# Nanobody variants against inosine/xanthosine triphosphatase

The target was inosine/xanthosine triphosphatase.

Target sequence: MHQVISATTNPAKIQAILQAFEEIFGEGSCHITPVAVESGVPEQPFGSEETRAGARNRVDNARRLHPQADFWVAIEAGIDDDATFSWVVIDNGVQRGEARSGHAAAARRHSRQSPPGRSAWPGDVPLYRY

Starting nanobody, numbered sequentially along the chain: EVQLVESGGGLVKPGGSLRLSCAASGFTSVPAIMAWFRQAPGKEREFVSAINSLGFTNYADSVKGRFTISRDNAKNSLYLQMNSLRAEDTAVYYCAAAPRNGGDVEDPDTFDYWGQGTLVTVSS

This is the structural model for those sequences.
Amino acid sequence: MHQVISATTNPAKIQAILQAFEEIFGEGSCHITPVAVESGVPEQPFGSEETRAGARNRVDNARRLHPQADFWVAIEAGIDDDATFSWVVIDNGVQRGEARSGHAAAARRHSRQSPPGRSAWPGDVPLYRY
Amino acid sequence: EVQLVESGGGLVKPGGSLRLSCAASGFTSVPAIMAWFRQAPGKEREFVSAINSLGFTNYADSVKGRFTISRDNAKNSLYLQMNSLRAEDTAVYYCAAAPRNGGDVEDPDTFDYWGQGTLVTVSS
């Protein structure tokens, strides 16, 4: 049973984290504990760098406050002039992976083809290595 | 009590290989993180590589592509395969363990338990 800290209490983000982890580790393999932590950025970040900083800060704060886990994960949604997007930051104790969801940008251009359970989860986050 | 015992150090020519082992005993559960550090004469102990209990790894830039860390949780053992060795790899190599996540793996203070070290000398 992998212990996963969600550095957000948003139910849709928690569900996205659970679905992504279960696709990698198997159904019933993960326990998600949401924790409320500060992002250090505005509630609606503007631009990619501010959004990424928010996700990083959430993971840093969650890891400091809840060090007894296997993973710490944050999803921070942001707005650019042209699209909504998100940054995902995952820490496993020895590595940290970060990715911007191009899926959210592609969904704005094409809308109807995005899988709903992982819409904010980019496929290249290094949660899982070969 | 808790013990970490390194082995496999020795003298090797540049370009050669060595495999270090670390046997861990006395832990009540598998350590969350195990790591290799090294200390050359007159230098501070520096990070080489770390591995968590799930097999995810981190390497210092100076050893990426040449060294491979691994662990066997059933045997509570840690390994370092060192290939393409260089003179600057000469150091005492230390096995380290942290029972819990939470610290920066590159910081020696993150680790509660240390071995005595094994000497690796890379020389013509």
């Amino acid at each position: 049973m992998h212990q996963v800290i969600s550095a957000t209490t948003n139910p849709a983000k928690i569900q996205a984290i659970l679905q992504a982890f279960e696709e990698i580790f198997g159904e019933g393999s993960c326990h998600i504990t949401p924790v409320a932590v500060e992002s250090g950025v505005p509630e609606q970040p503007f631009g990619s760098e501010e959004t990424r900083a928010g996700a990083r800060n959430r993971v840093d704060n969650a890891r400091r406050l809840h060090p007894q886990a296997d993973f710490w994960v944050a999803i921070e949604a942001g707005i650019d002039d042209d699209a909504t997007f998100s940054w995902v930051v995952i820490d496993n104790g020895v590595q940290r992976g970060e990715a911007r969801s191009g899926h959210a940008a592609a969904a704005r251009r094409h809308s109807r083809q995005s899988p709903p359970g992982r819409s904010a989860w980019p496929g290249d986050v290094p949660l899982y290595r070969y | 009590e808790v013990q970490l015992v390194e082995s496999g150090g020795g003298l090797v020519k540049p370009g050669g290989s060595l495999r270090l082992s670390c046997a861990a005993s006395g832990f009540t559960s598998v350590p969350a993180i195990m790591a290799w550090f090294r200390q050359a004469p007159g230098k501070e102990r520096e990070f080489v590589s770390a591995i968590n209990s799930l097999g995810f790894t981190n390497y210092a830039d100076s050893v990426k592509g040449r060294f491979t860390i691994s662990r066997d949780n059933a045997k509570n053992s840690l390994y370092l395969q060192m290939n393409s060795l260089r003179a600057e790899d000469t150091a005492v190599y230390y096995c380290a363990a942290a029972p819990r996540n939470g610290g920066d793996v590159e910081d020696p203070d993150t680790f509660d338990y240390w071995g005595q070290g094994t000497l690796v000398t890379v020389s013509s």

All structures and binding effects here were computed, so read them as predictions rather than measurements.

## The loops facing target Arg63 and Val94

The first variant combined p.Ala50Gln and p.Gly102Tyr in the binder and was predicted to impair binding severely. Ala50 in CDR2 had only grazed target Val94, and Gly102 in CDR3 had lain lightly against target Arg63 and Pro67. The variant could not be placed reliably on the target. The larger side chains may have lacked room, but neither mutation could be blamed individually.

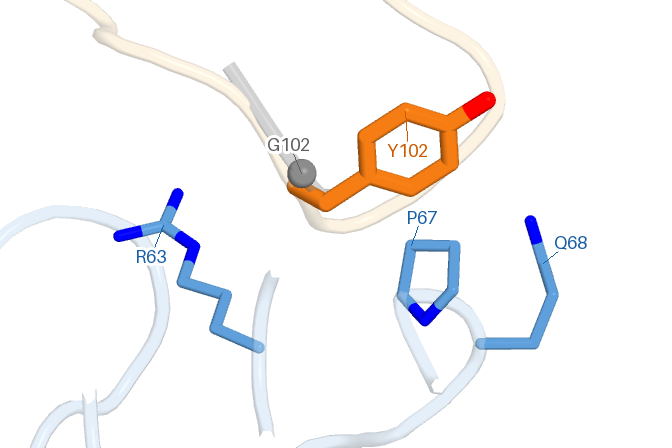
Binder p.Gly102Tyr overlaid on the earlier pose, with the old residue gray, the new one orange and target Arg63, Pro67 and Gln68 blue. Each close-up shows one of several predicted models, with close polar atoms joined by dashes; the description keeps to bonds found in a majority of the models.

Together, p.Asn52Gln and p.Asn101Ile greatly impaired predicted binding relative to the start. Binder Asn52 had hydrogen-bonded to the backbone of target Asn92 and rested on Val94, while binder Asn101 had bonded to the backbone of target Ala69 and leaned on Trp72. Lengthening one amide and removing the other could have disrupted these bonds, though no dependable pose emerged to show it.

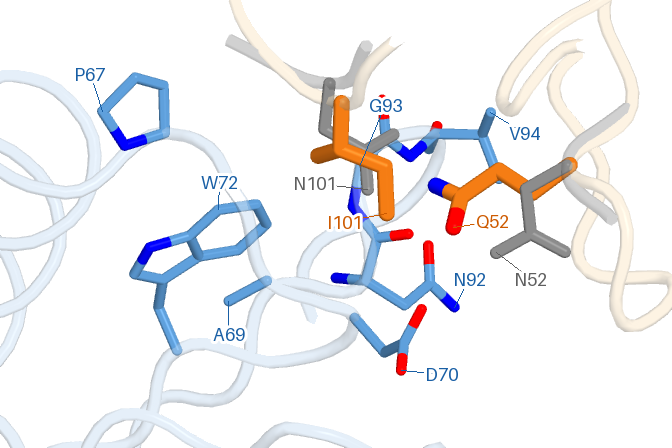
Binder p.Asn101Ile and p.Asn52Gln overlaid on the earlier pose, with target Ala69, Trp72, Asn92 and Val94.

The pair p.Gly103Glu and p.Val105Ser was predicted to impair binding. The backbone of binder Gly103 had hydrogen-bonded to target Arg63, and binder Val105 had made a nonpolar contact with target Val94. Glutamate may have restricted the loop, or serine may have covered the valine poorly, but the variant's placement was too uncertain to tell.

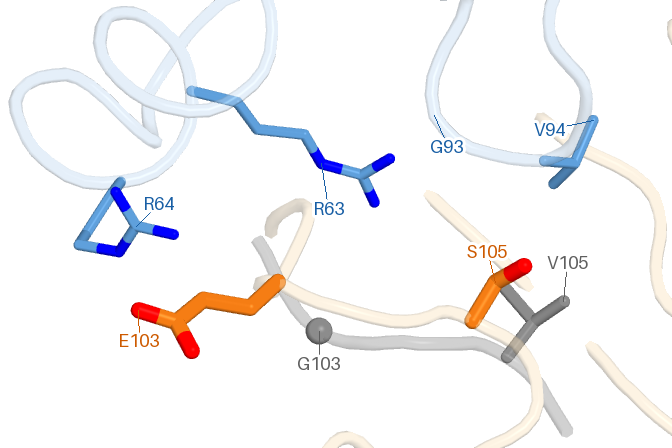
Binder p.Val105Ser and p.Gly103Glu, with target Arg63, Arg64, Gly93 and Val94.

With p.Ile33Ser, predicted binding was essentially unchanged, and the start remained the best design so far. In CDR1, Ile33 had pressed against target Val94, whereas serine only brushed Gly93 and Val94. New contacts, from binder Arg100 to target Pro67 and from binder Asn101 to target Gly93, may have offset the loss.

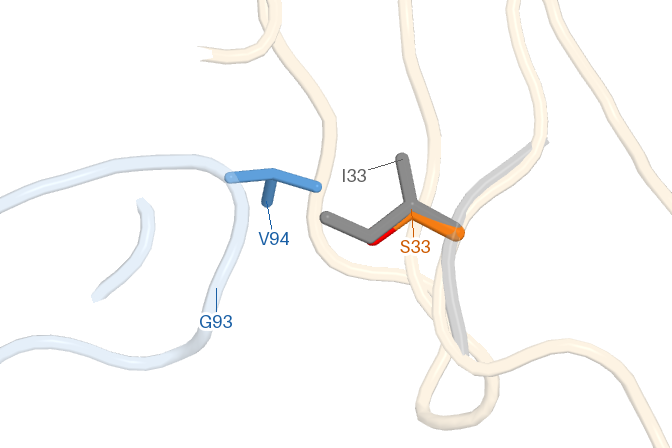
Binder p.Ile33Ser near target Gly93 and Val94, with the old binder overlaid on the new pose.

## The target loop around Gln68

The mutation p.Arg100Leu was predicted to improve binding greatly and was carried forward. Arginine had rested on target Gln68, while leucine covered both Pro67 and Gln68. The backbone of neighbouring binder Asn101 gained hydrogen bonds to target Arg63 and the Pro67 backbone, and binder Leu54 gained contact with target Asp70. A shorter, nonpolar side chain probably suited the proline ring and let CDR3 settle closer.

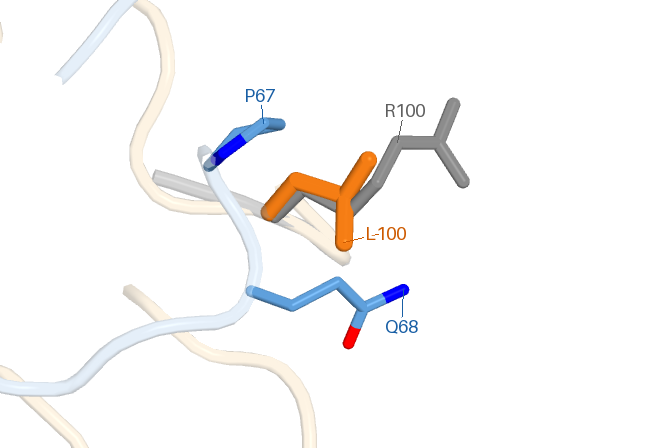
Binder p.Arg100Leu near target Pro67 and Gln68, with the old binder overlaid on the new pose.

Adding p.Ala32Lys and p.Thr57Ser improved predicted binding, and both joined the best design so far. Binder Ala32 had made no lasting contact, but lysine lay along target Gln68, hydrogen-bonded to its backbone and formed a salt bridge with Asp70. Binder Ser57 kept threonine's backbone hydrogen bond to target Gln95, while binder Phe56 lost contact with target Phe71. The new charge pairing was a plausible source of the gain, although neither mutation was tested alone.

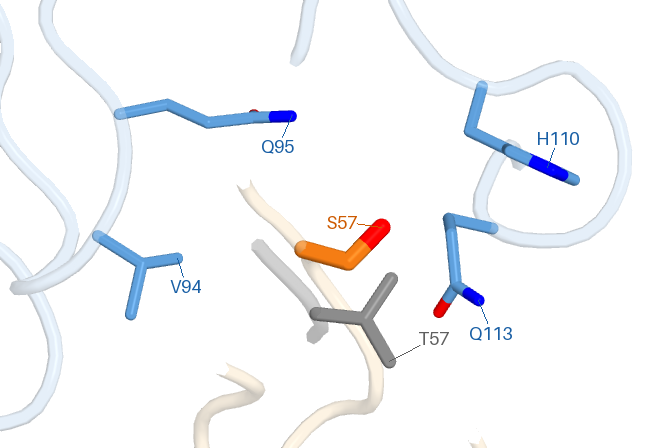
Binder p.Thr57Ser, with target Val94, Gln95, His110 and Gln113.

## CDR2 along target Asn92 to Gln95

A variant with p.Ala50Lys and p.Ser57Asp was predicted to impair binding sharply compared with the best design so far. Binder Lys50 met target Val94 more fully than alanine had, but binder Asn58 lost its packing there. Binder Asp57 retained the backbone hydrogen bond to target Gln95. Lysine may have crowded Asn58, or either new charge may have been costly to shield from water.

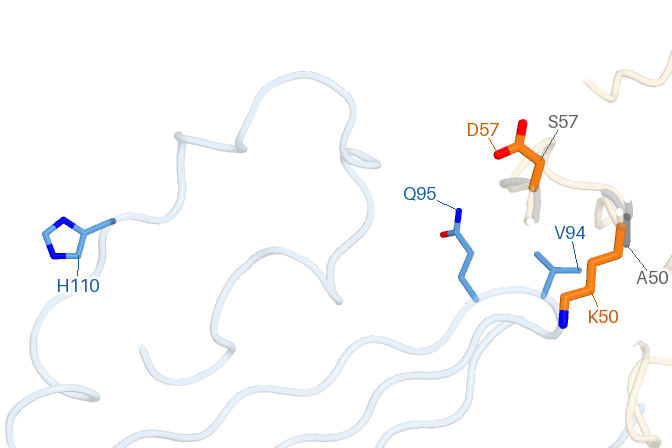
Binder p.Ser57Asp and p.Ala50Lys, with target Val94, Gln95 and His110.

On its own, p.Phe56Lys strongly impaired predicted binding. The binder's phenyl ring had lain against target Asn92 and Gln95, and lysine contacted target Tyr130 instead. A flexible, charged chain was probably a poor substitute for a flat surface over these residues.

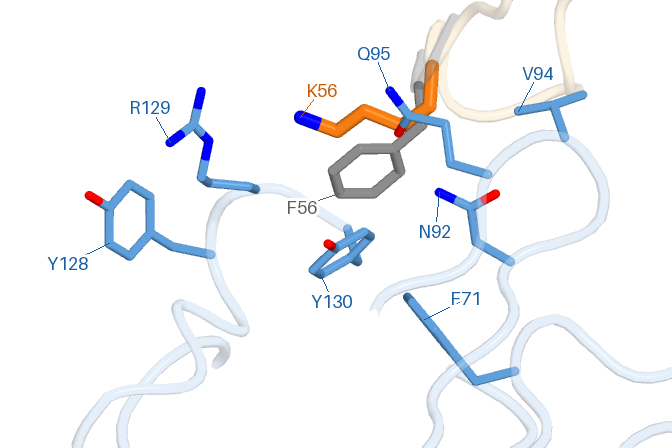
Binder p.Phe56Lys, with target Phe71, Asn92, Gln95 and Tyr130.

Predicted binding held about level with p.Phe56Tyr, which was not adopted. Tyrosine kept the contact with target Asn92, exchanged Gln95 for Trp121 and hydrogen-bonded to the backbone of target Ala120. Retaining an aromatic ring appeared sufficient, and the extra bond brought no net advantage.

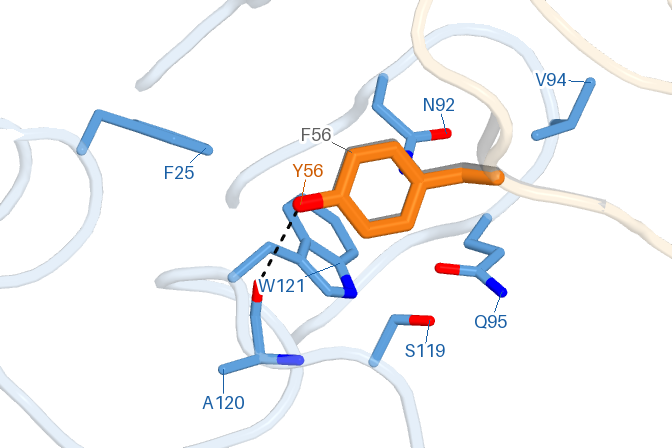
Binder p.Phe56Tyr, with target Asn92, Gln95, Ala120 and Trp121.

The mutation p.Phe56Ala was predicted to impair binding, so phenylalanine stayed. Alanine touched target Tyr128 but gave up Asn92 and Gln95. The penalty was smaller than with lysine, suggesting that losing the ring had a cost and that a long, charged replacement added to it.

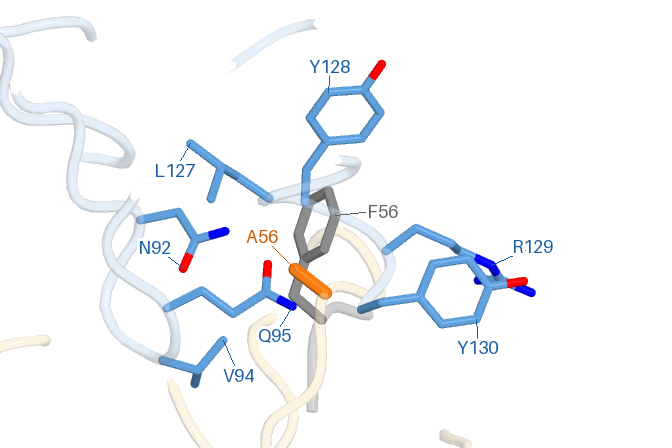
Binder p.Phe56Ala, with target Asn92, Gln95 and Tyr128.

## CDR3 at target Arg63, and the neighbouring binder loops

Combining p.Ile33Leu with p.Asn101Ser was predicted to improve binding, and both were carried forward. Binder Ile33 had by then only skimmed target Arg63, Gly93 and Val94, and leucine stayed in light contact with Gly93 and Val94. Binder Ser101 preserved the backbone hydrogen bonds to target Arg63 and Pro67, but lacked asparagine's bond to target Ala69 and its packing on Trp72. These contacts did not explain the gain or show which mutation supplied it.

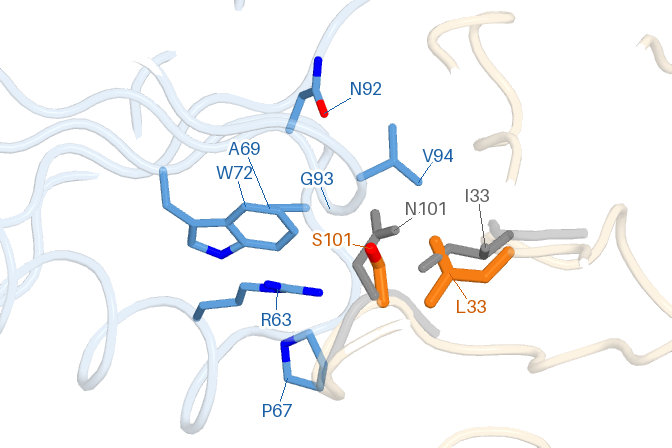
Binder p.Asn101Ser and p.Ile33Leu, with target Arg63, Pro67, Ala69, Trp72, Gly93 and Val94.

Against this new best design so far, p.Phe56Asn with p.Gly103Arg heavily impaired predicted binding. Binder Phe56 had spanned target Phe71, Asn92, Gln95 and Tyr130, whereas asparagine engaged only Asn92, through packing and a hydrogen bond. Binder Arg103 kept the backbone bond to target Arg63 but brought a like charge near it. The lost aromatic surface, the added charge or both could have been responsible.

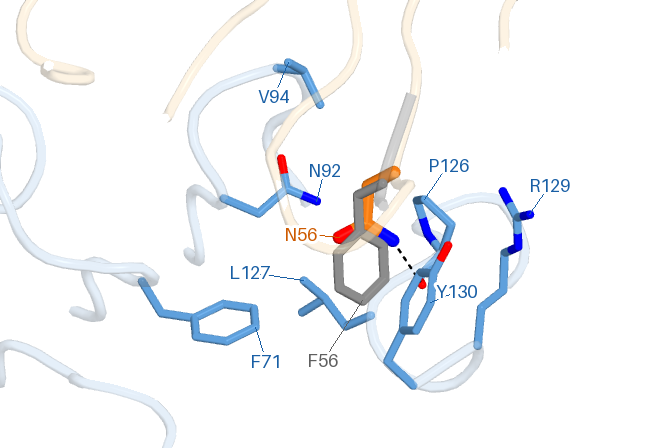
Binder p.Phe56Asn, with target Phe71, Asn92, Val94 and Tyr130.

The variant carrying p.Ile51Leu and p.Gly103Gln was predicted to impair binding greatly. Either side chain at binder position 51 only grazed target Val94. Binder Gln103 rested on target Arg64, and the backbone bonds from binder positions 101 and 103 to target Arg63 disappeared. Binder Gly102 bonded to that arginine instead, and Ser101 gained contact with target Trp72. This rearrangement suggested that glycine at 103 supported a favorable loop shape, though its effect was not isolated.

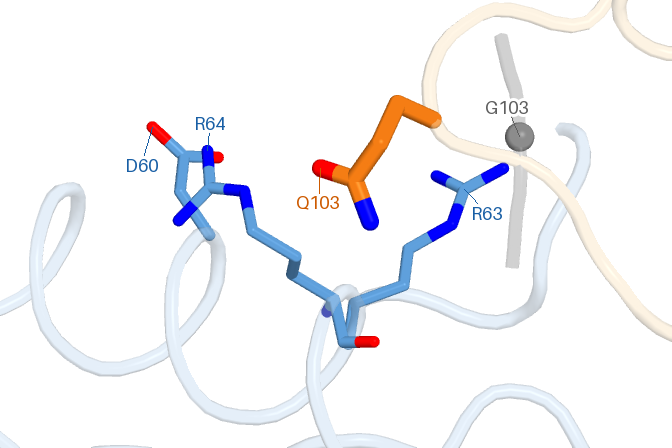
Binder p.Gly103Gln near target Asp60, Arg63 and Arg64, with the old binder overlaid on the new pose.

The mutation p.Ile51Val made no appreciable difference to predicted binding and was not kept. Like isoleucine, valine had only marginal contact with target Val94, so trimming this branched side chain probably removed little from the interface.

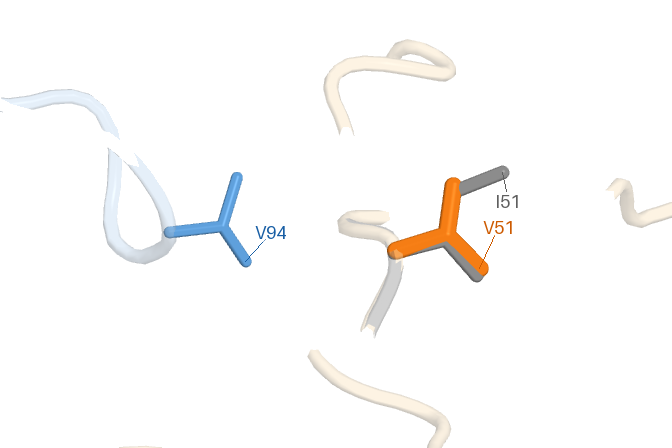
Binder p.Ile51Val near target Val94, with the old binder overlaid on the new pose.

With p.Ser101Arg, binding was predicted to be severely impaired, and serine was retained. Its backbone hydrogen bonds to target Arg63 and Pro67 gave way to a glancing contact between arginine and Pro67. Binder Lys32 also lost its bond to the backbone of target Gln68. A bulky, positive side chain near target Arg63 probably kept the loop from seating closely.

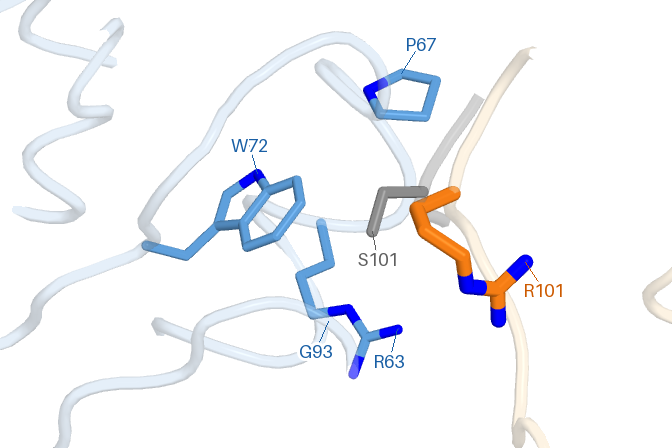
Binder p.Ser101Arg near target Arg63, Pro67, Trp72 and Gly93, with the old binder overlaid on the new pose.

## The whole interface

The best design overall carried p.Ala32Lys, p.Ile33Leu, p.Thr57Ser, p.Arg100Leu and p.Asn101Ser. Together they were predicted to improve binding greatly over the start, and the interface was modelled with confidence.

Final sequence: EVQLVESGGGLVKPGGSLRLSCAASGFTSVPKLMAWFRQAPGKEREFVSAINSLGFSNYADSVKGRFTISRDNAKNSLYLQMNSLRAEDTAVYYCAAAPLSGGDVEDPDTFDYWGQGTLVTVSS

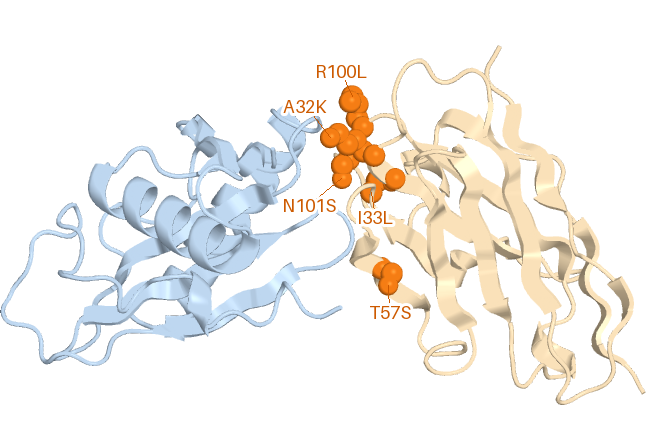
The final complex, with the target pale blue, the binder pale orange and side chains that differ from the start as orange spheres.

Along the target's Pro67 to Asp70 loop, the predictions favored nonpolar leucine at binder position 100, the clearest individual gain. They also favored a design with lysine at 32, paired with target Asp70. A small residue at 101 and glycine at 103 appeared to suit the CDR3 backbone bonds to target Arg63 and Pro67.

In CDR2, the predictions favored an aromatic ring at 56 over target Asn92, with phenylalanine and tyrosine about equal. The best design also retained binder Asn52 and Asn58, bonded to the backbones of target Asn92 and Val94. Binder Leu54 lay against target His2, Asp70 and Phe71, and the backbone of binder Ser57 bonded to target Gln95.

The predictions argued against removing the ring at binder position 56 and against arginine at 100 or 101. Larger residues at 50, 52, 102 and 103, isoleucine at 101, aspartate at 57 and serine at 105 were also disfavored, although that evidence came only from paired mutations.